The surface this antibody covers on acylphosphatase is built from two helices, a short loop and the start of the strand that follows it. One helix offers aromatic side chains and an arginine, while acidic residues are scattered along the other helix, the loop and the strand.

Here is the target: MSKLSRRYFVTGRVQGVGYRYWATTRAKALNLVGWVRNRRDGRVEILAYGEKSDLDSLGQDLHAGPEAAQVDAVEEGPVTPEEAELAAGATKFSQTPTL

And here is the starting binder, an antibody Fv: VH: EVQLVESGGGLVQPGGSLRLSCAASGFTFSSYDMNWVRQAPGKGLEWVSWITKGGTVTYYADSVKGRFTISRDNAKNSLSLQMNSLRDEDTAVYYCARASSKYPTLDLEVWGQGTTVTVSS VL: DIQMTQSPSSVSASVGDRVTITCRASQGIGSLLAWYQQKPGKAPKFLIYAADNLESGVPSRFSGSGSGTDFTLTISSLQPEDFATYYCLQDKNRPMTFGGGTKVEIK

This is the structural model for those sequences.
Amino acid sequence: MSKLSRRYFVTGRVQGVGYRYWATTRAKALNLVGWVRNRRDGRVEILAYGEKSDLDSLGQDLHAGPEAAQVDAVEEGPVTPEEAELAAGATKFSQTPTL
Amino acid sequence: EVQLVESGGGLVQPGGSLRLSCAASGFTFSSYDMNWVRQAPGKGLEWVSWITKGGTVTYYADSVKGRFTISRDNAKNSLSLQMNSLRDEDTAVYYCARASSKYPTLDLEVWGQGTTVTVSS
Amino acid sequence: DIQMTQSPSSVSASVGDRVTITCRASQGIGSLLAWYQQKPGKAPKFLIYAADNLESGVPSRFSGSGSGTDFTLTISSLQPEDFATYYCLQDKNRPMTFGGGTKVEIK
Repeated sequence: MSKLSRRYFVTGRVQGVGYRYWATTRAKALNLVGWVRNRRDGRVEILAYGEKSDLDSLGQDLHAGPEAAQVDAVEEGPVTPEEAELAAGATKFSQTPTL
Repeated sequence: EVQLVESGGGLVQPGGSLRLSCAASGFTFSSYDMNWVRQAPGKGLEWVSWITKGGTVTYYADSVKGRFTISRDNAKNSLSLQMNSLRDEDTAVYYCARASSKYPTLDLEVWGQGTTVTVSS
Repeated sequence: DIQMTQSPSSVSASVGDRVTITCRASQGIGSLLAWYQQKPGKAPKFLIYAADNLESGVPSRFSGSGSGTDFTLTISSLQPEDFATYYCLQDKNRPMTFGGGTKVEIK
């Protein structure tokens, strides 16, 4: 199928700088569903579902961020079948609690 | 007040090399992704390359991939484009452009006035 | 790659005319489309972002509309200073791609 799930981890000065709001706004514009959250280790984590080309764009765009952010790395992570099923059922892109 | 000024254009033979520079002022250069866009004589605009604000990721149009290298020096507020193995079809005005930070777009909101590269045998 | 097809390639119009320029994307781009104005010998000028938002300082006679694949730039009452070439740009997927341009000539 043309749609898939992807996980991204964003490293850098990416918490407390408006990054999650920026990522949410961009992901919605790319017609993606899923969520973004802070991690206690200082990273930002994204799980997204949609067309491959739009997920590829998101992965590239995550290197930008809002003016105050400084992104060091964006890494793709694994997605479990359970997470993929939940992401495929999502109807919006939202921020979720820090984990 | 926000300004981008390109330099380094000129006449070069096919197979030659040129290095373009773009000097930025009036804004925090290290906070913005940067781009090169070109326009051949009498033709439309073509996106050439993109570099992230930290300089860690680059992207190139297929037409220049492997021949051009984008780089930036955030301490000097400068953007560069190293152009190797130049071809006749690389003849164009080259613009540097600052990416937008407006939600949700990543458009090219600020442009320099351009520098002309002519590749001629 | 997303191709942007812009039409017409040129138009001749009189001062006061309504001018409509269209841009079609080869696949859906949502509202991630910008419009630029370029006068001869000058760099492009940013007019409209996200399909229908005017950049600061752009006269209100300019407007944008559309979403998905079909987009329109309208000049409601053409002025002499509107002689220029107009380009659309999609910023949904890399490489970002421009339309072929529309040259507006004032009679």

Every structure and binding verdict below comes from computation, with no experiment behind it. Binder residues carry H: for the heavy chain or L: for the light chain, and target residues have no prefix. Numbering runs sequentially along each chain. Each trial mutates the running best, initially the starting design, and is judged against it.

How do H:G54S, H:T105S and H:L106F rate as a change to binding? Beforehand, H:G54 in CDR-H2 has no lasting contact, while in CDR-H3, H:T105 grazes R26 and H:L106 rests against R26 and D61. Neutral, the prediction says, so the starting design stays. The phenylalanine reaches W22 and A64 as well, but H:Y103 loses Y21, and the serines only brush V71 and R26. The gains and losses may simply cancel.

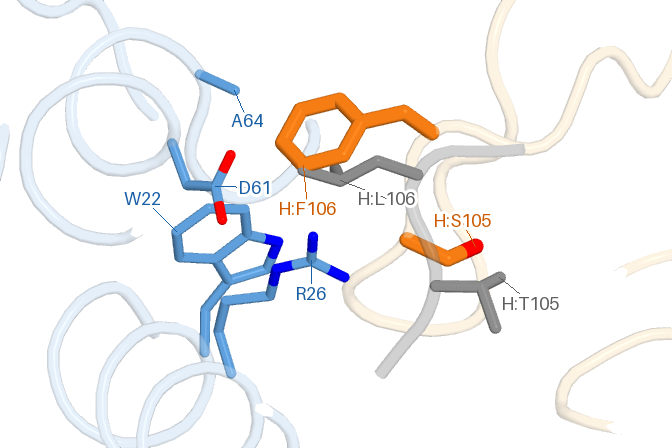
H:L106F and H:T105S near W22, R26, D61 and A64, with old side chains in gray, new ones in orange and target residues in blue. Only one of the repeated predictions is pictured each time, with dashes for its possible hydrogen bonds; the description keeps to bonds found in a majority of the models.

In CDR-L3, the backbone of L:D91 hydrogen-bonds to R26. Its neighbor L:K92 lies against L30, forms a salt bridge with D54 and bonds to S57 through its backbone. Should we expect L:D91N and L:K92R to leave binding intact, or change it? Change it, for the worse, in the model. Those contacts survive and the arginine adds a bond to the L30 backbone, but H:L106 slips off R26. Removing a negative charge near that target arginine may be part of the cost.

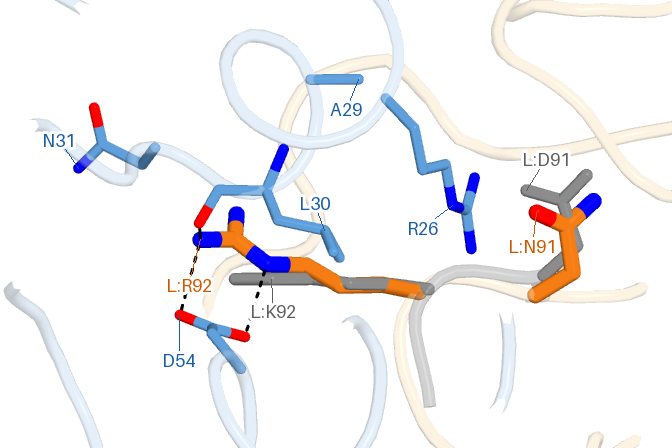
L:K92R and L:D91N beside R26, A29, L30 and D54.

Weaker or stronger: the binder with H:Y103E, L:S31K and L:N93R? H:Y103 sits against Y21, W22 and T25, L:S31 in CDR-L1 has no regular partner, and L:N93 touches S53 and hydrogen-bonds to S57. Neither, by prediction, and nothing is kept. Glutamate reaches the same residues as tyrosine, suggesting that the ring is dispensable. The lysine finds no partner, L:R93 keeps S53 without the S57 bond, and H:Y32 settles against E67.

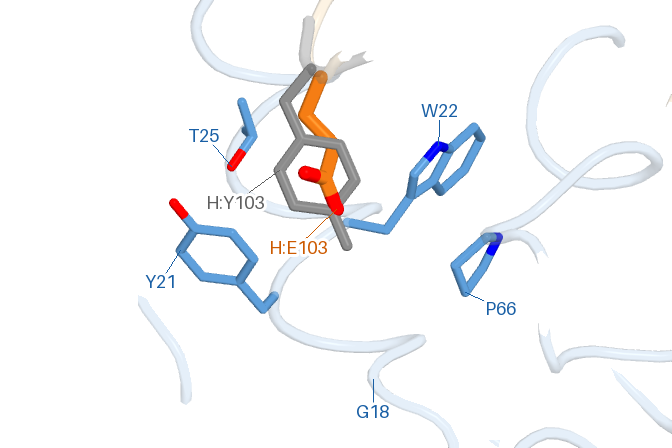
H:Y103E among Y21, W22 and T25.

How is binding affected by pairing H:G54K, at the contact-free glycine, with H:Y103E, at the tyrosine lying on Y21, W22 and T25? Positively, as computed, and this pair enters the running best. H:K54 lies along Q70 and forms a salt bridge with D72, while H:E103 holds Y21 and T25 but lets go of W22. A long, positive side chain reaching the strand's aspartate is a plausible explanation, although the lysine is not tested alone.

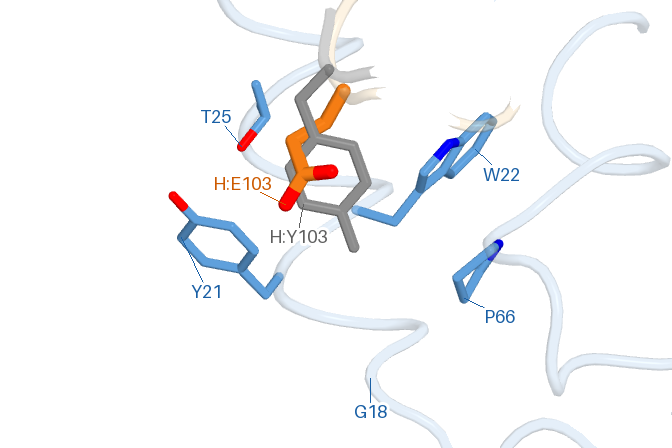
H:Y103E with G18, Y21, W22, T25 and P66 around it.

H:K54 now engages Q70 and D72, H:T105 still skims R26, and L:R94 forms a salt bridge with D61. How would you rate H:K54R, H:T105S and L:R94V? Very harmful, by prediction. The model cannot place this variant reliably, so there are no new contacts to read. The heavy-chain mutations are conservative, which points suspicion at L:R94V, since a small hydrophobic residue cannot pair with D61.

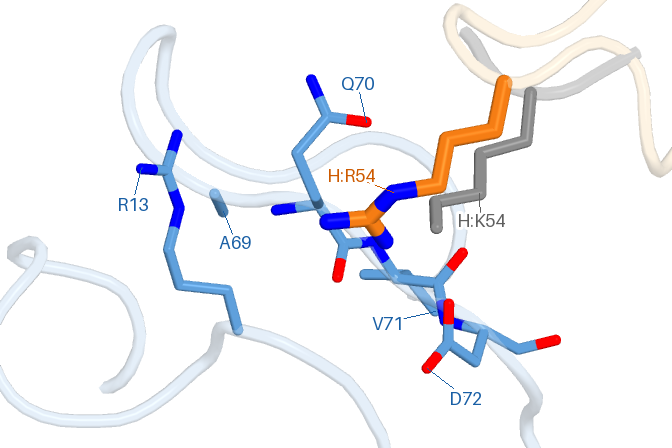
H:K54R near Q70, V71 and D72, with the variant laid onto the earlier design's pose.

H:K53 in CDR-H2 leans on A64 and hydrogen-bonds to the backbones of A64, P66 and A69, while H:Y59 rests on Q60. Would H:K53D with H:Y59F preserve binding, or change it? Predicted binding changes greatly for the worse. The aspartate only grazes H63 and A64, and the phenylalanine hardly meets Q60. New contacts elsewhere, to Q60, W22 and S53, do not compensate. Lysine can donate hydrogen bonds to backbone carbonyls and aspartate cannot, which likely contributes.

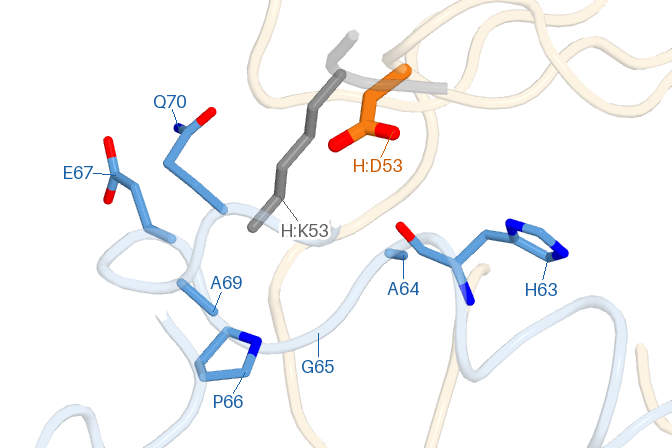
H:K53D facing H63, A64, P66 and A69.

Is the binder weaker or stronger with H:Y59L and L:R94T, which replace the tyrosine on Q60 and the arginine paired with D61? Much weaker, the computation suggests, and no trustworthy bound arrangement emerges. Both mutations shorten side chains that meet adjacent residues of one helix, so the binder may lose its hold there. Their separate shares are unknown.

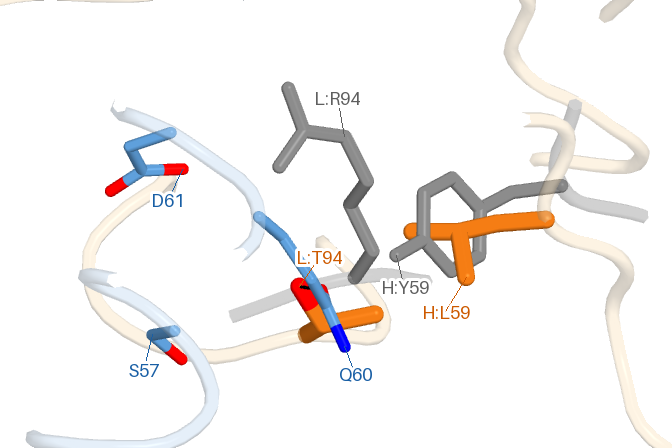
L:R94T and H:Y59L by S57, Q60 and D61.

What happens to binding with H:K53V, L:D91E and L:N93H? Going in, H:K53 bonds to the backbones of A64, P66 and A69, the L:D91 backbone to R26, and L:N93 to S57. Modelled binding suffers badly. L:E91 keeps the R26 bond, L:H93 meets S53 and bonds to D54, and H:K54 presses against D72. The valine, however, merely brushes H63 and V71. Its side chain has no hydrogen-bond donor, so the lost lysine bonds are again a likely cause.

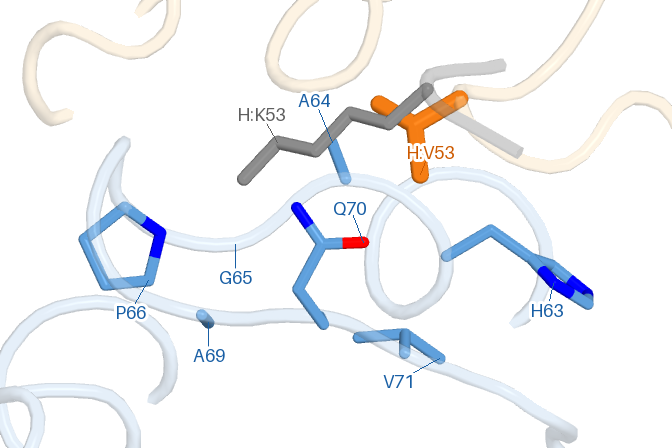
H:K53V near H63, A64, P66, A69 and V71.

H:V57 sits against H63, H:Y59 against Q60, and L:L32 in CDR-L1 against A29. How do H:V57D, H:Y59H and L:L32W rate together? Severely harmful is the prediction, with a complex too uncertain to describe. A charge in place of valine, a smaller ring at Q60 or a bulky tryptophan crowding A29 could each be responsible.

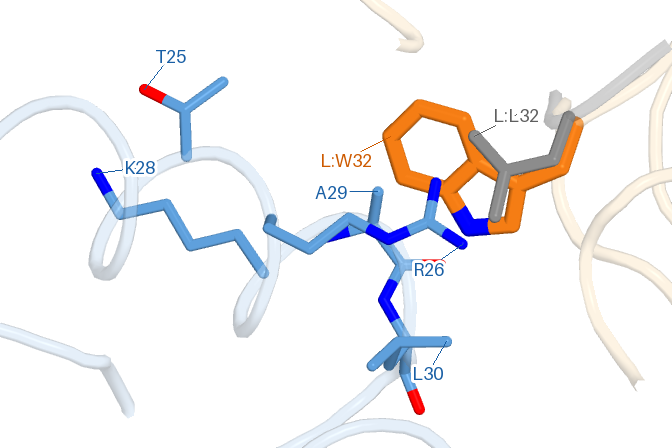
L:L32W near R26, A29 and L30, with the variant superimposed on the earlier design's pose.

H:P104 in CDR-H3 nestles against T25 and A29 and bonds to R26 through its backbone, while H:Y59 covers Q60. Should binding come through H:Y59D and H:P104L unchanged? No, it is expected to worsen. The aspartate leaves Q60, and the leucine keeps T25 and R26 but drops A29. The L:D91 bond to R26 and the L:R94 bridge to D61 also vanish. Despite added contacts with H63, E67 and W22, the mutations seem to unsettle the light chain's grip.

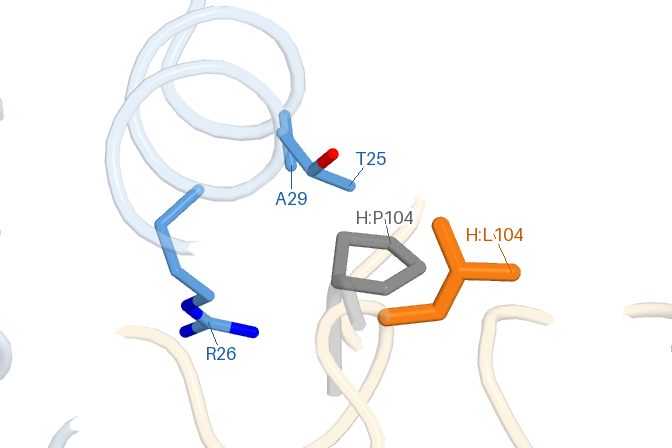
H:P104L alongside T25, R26 and A29.

Weaker or stronger with H:T52S and H:K53N, where the threonine rests on H63 and the lysine holds the backbones of A64, P66 and A69? Far weaker, by prediction, and the model finds no dependable placement. Asparagine can donate hydrogen bonds, but it is short and uncharged, so it may be a poor stand-in for lysine. Losing the threonine's methyl group could also matter.

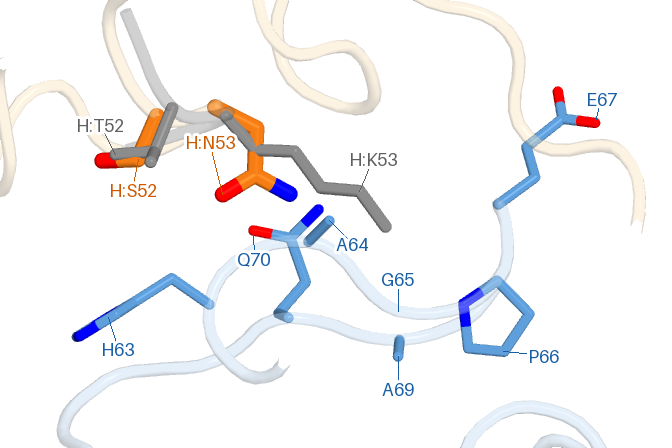
H:K53N and H:T52S beside H63, A64, P66 and A69.

In CDR-H3, H:S101 lightly touches W22, G65 and E67, and H:D107 makes no consistent target contact. How does binding respond to H:S101T and H:D107S? Positively, in the model, and both mutations join the running best. The threonine makes the same faint contacts, the serine makes no steady ones, and elsewhere H:W50 comes to rest on Q60. The contacts at the mutated sites do not explain the gain.

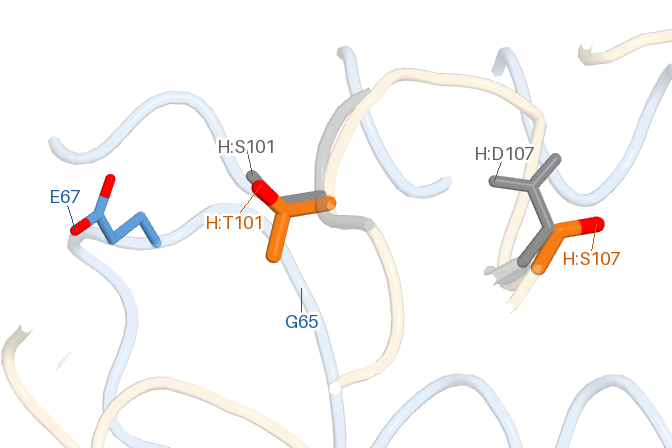
H:S101T and H:D107S, shown with G65 and E67.

How should we rate H:T56R and L:N93R, given that H:T56 in CDR-H2 just reaches H63 and L:N93 now hydrogen-bonds to D54 and S57? Most likely neutral for predicted binding, so the running best stands. H:R56 bonds to the D72 backbone, and L:R93 exchanges its old partners for a bond to S53. This looks like a roughly even trade of polar contacts.

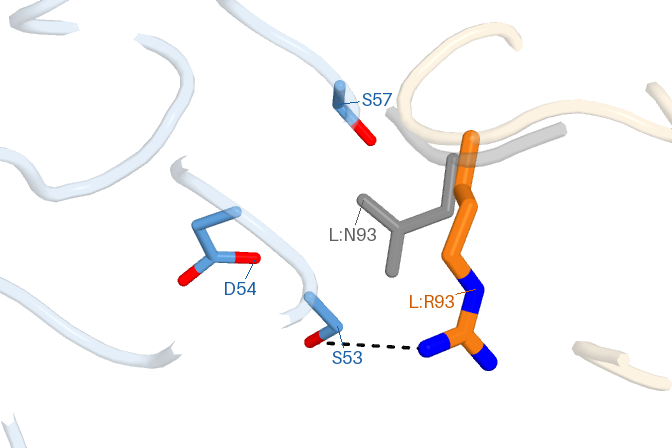
L:N93R next to S53, D54 and S57.

H:T101 skims W22, G65 and E67, and L:K92 engages L30, D54 and S57. Do H:T101P and L:K92R leave binding as it is, or shift it? They shift computed binding sharply for the worse. Proline sits against E67, and L:R92 gains bonds to R26 and the L30 backbone while losing S57. Meanwhile H:W50, H:T52 and H:K53 lose their snug fit against Q60, H63 and A64, respectively. Either a stiffer CDR-H3 or the larger arginine might be nudging CDR-H2 off that helix.

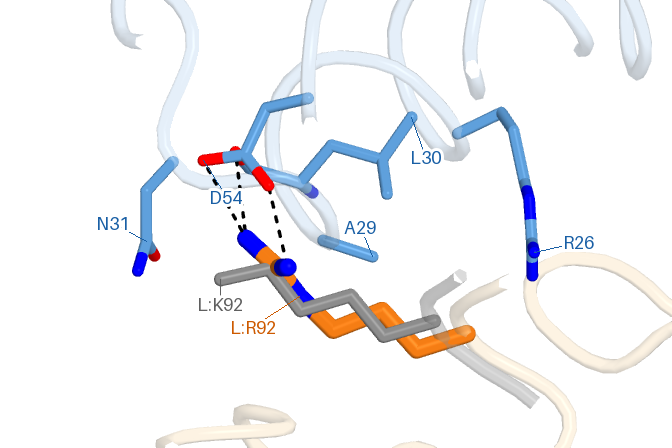
L:K92R among R26, L30, N31 and D54.

H:Y32 in CDR-H1 lies against E67 and hydrogen-bonds to it, while H:T101 grazes E67, G65 and W22. Weaker or stronger with H:Y32F and H:T101E? Much weaker, as modelled. Lacking the hydroxyl, phenylalanine loses the bond and hardly touches E67, and the new glutamate puts a negative charge beside that same acid. H:K53 gains a bond to G65, but H:W50 loses Q60 and L:N93 loses D54. Swapping a hydrogen bond for charge repulsion at E67 probably hurts.

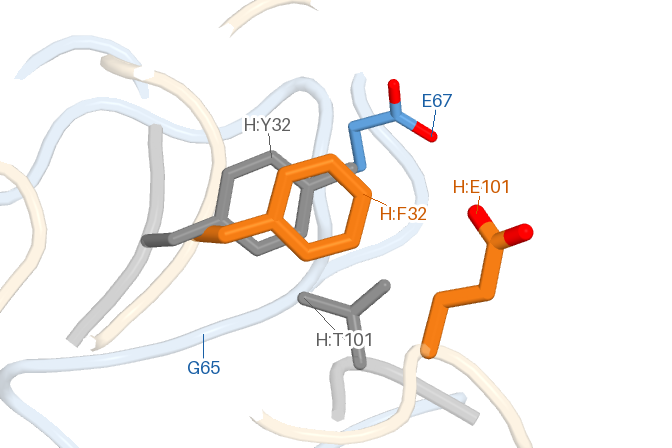
H:T101E and H:Y32F near G65 and E67.

How is binding affected by H:T105S, L:N93R and L:M96Y? At this point H:T105 brushes R26, L:N93 bonds to D54 and S57, and L:M96 in CDR-L3 has no stable target contact. The predicted effect is positive, and all three are carried forward. H:S105 still brushes R26, L:R93 lies against S53 and bonds to it, and L:Y96 just reaches R26 and D61. Nearby, L:D91 gains a salt bridge with R26, and L:L32 closes against that arginine too. The other two mutations have appeared in neutral trials, so the tyrosine may be helping to seat R26, but it is never tested alone.

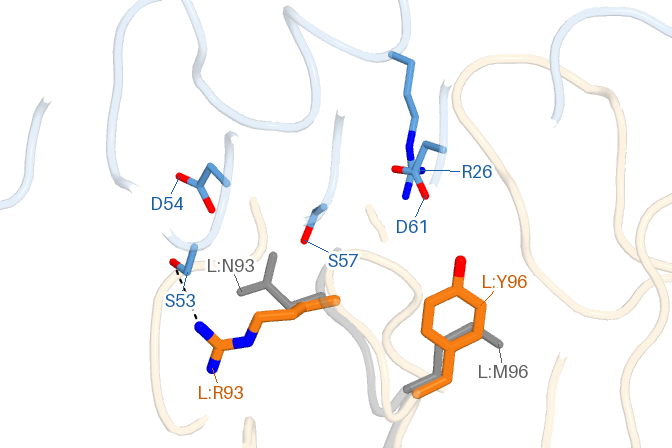
L:N93R and L:M96Y with R26, S53, D54, S57 and D61.

What rating do H:D33T and H:T101S earn, with H:D33 in CDR-H1 resting on A64 and H:T101 skimming G65 and E67? Neutral, according to the model, and neither is kept. H:T33 maintains the A64 contact, suggesting that it needs no charge. H:S101 drifts out of steady contact and H:K54 comes off Q70, at little apparent cost.

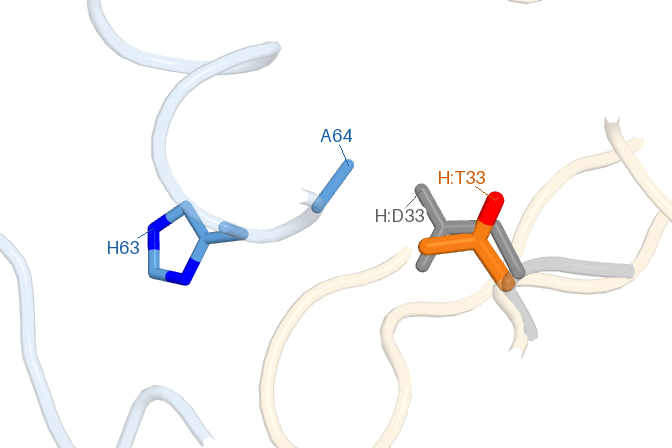
H:D33T beside H63 and A64.

The H:S30 backbone in CDR-H1 bonds to Q70, H:Y59 lies on Q60, and L:D91 holds R26 by both a backbone bond and a salt bridge. Should we expect H:S30T, H:Y59F and L:D91P to leave binding intact, or change it? The prediction is a change for the worse. Proline keeps the backbone bond but cannot form the salt bridge, and H:T30 and H:F59 only graze their partners. Contacts appear at W22, T25 and D54, while others go at P66, Q70 and R26. A looser hold on R26 and Q70 may account for the decline.

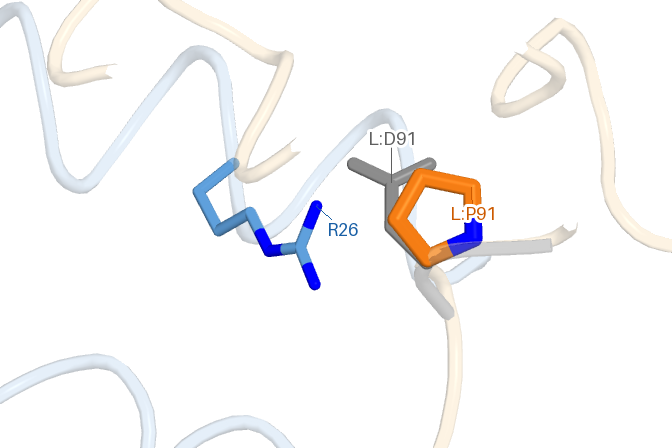
L:D91P next to R26.

The overall best design therefore carries H:G54K, H:S101T, H:Y103E, H:T105S, H:D107S, L:N93R and L:M96Y. It is predicted to bind far better than the start, and its interface is modelled with confidence.

Its sequence is: VH: EVQLVESGGGLVQPGGSLRLSCAASGFTFSSYDMNWVRQAPGKGLEWVSWITKKGTVTYYADSVKGRFTISRDNAKNSLSLQMNSLRDEDTAVYYCARASTKEPSLSLEVWGQGTTVTVSS VL: DIQMTQSPSSVSASVGDRVTITCRASQGIGSLLAWYQQKPGKAPKFLIYAADNLESGVPSRFSGSGSGTDFTLTISSLQPEDFATYYCLQDKRRPYTFGGGTKVEIK

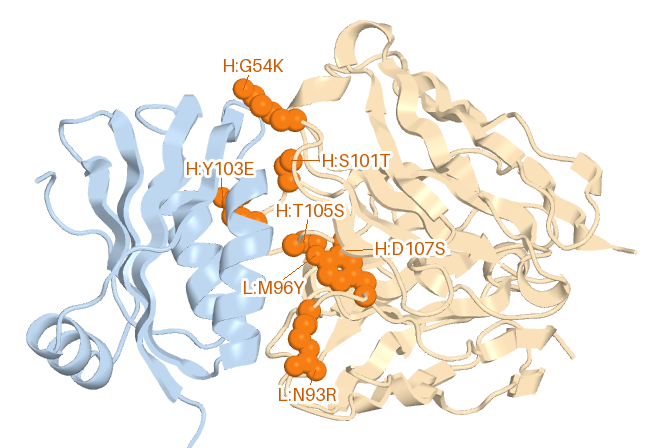
The whole final complex, with the target in pale blue, the binder in pale orange and side chains that differ from the start as orange spheres.

So what does this target want from a binder? The predictions favor long, positive side chains in specific places: H:K53 at the backbone of A64, P66 and A69, L:R94 at D61, L:K92 at D54, and H:K54 at D72. Every trial replacing H:K53 or L:R94 fares far worse, and even arginine at L:92 appears only in losing designs, though always alongside other mutations.

They also favor enclosing R26, with an aspartate at L:91, leucines at L:32 and H:106, and the backbone of H:P104. Along Q60 and H63, the preferred surface is the uncharged set of H:W50, H:T52, H:V57 and H:Y59, and every combination that replaces that tyrosine loses ground. E67 appears to suit a hydrogen-bond donor such as H:Y32. There is more freedom at H:103, L:93 and H:33, where quite different side chains are tolerated.

On these predictions, avoid an acid facing E67 or the backbone that H:K53 holds, and avoid stripping R26 or D61 of its charged partner. The more promising places to explore are those with little or no contact, such as H:54, H:107 and L:96 in the starting design, since each predicted improvement includes one of them.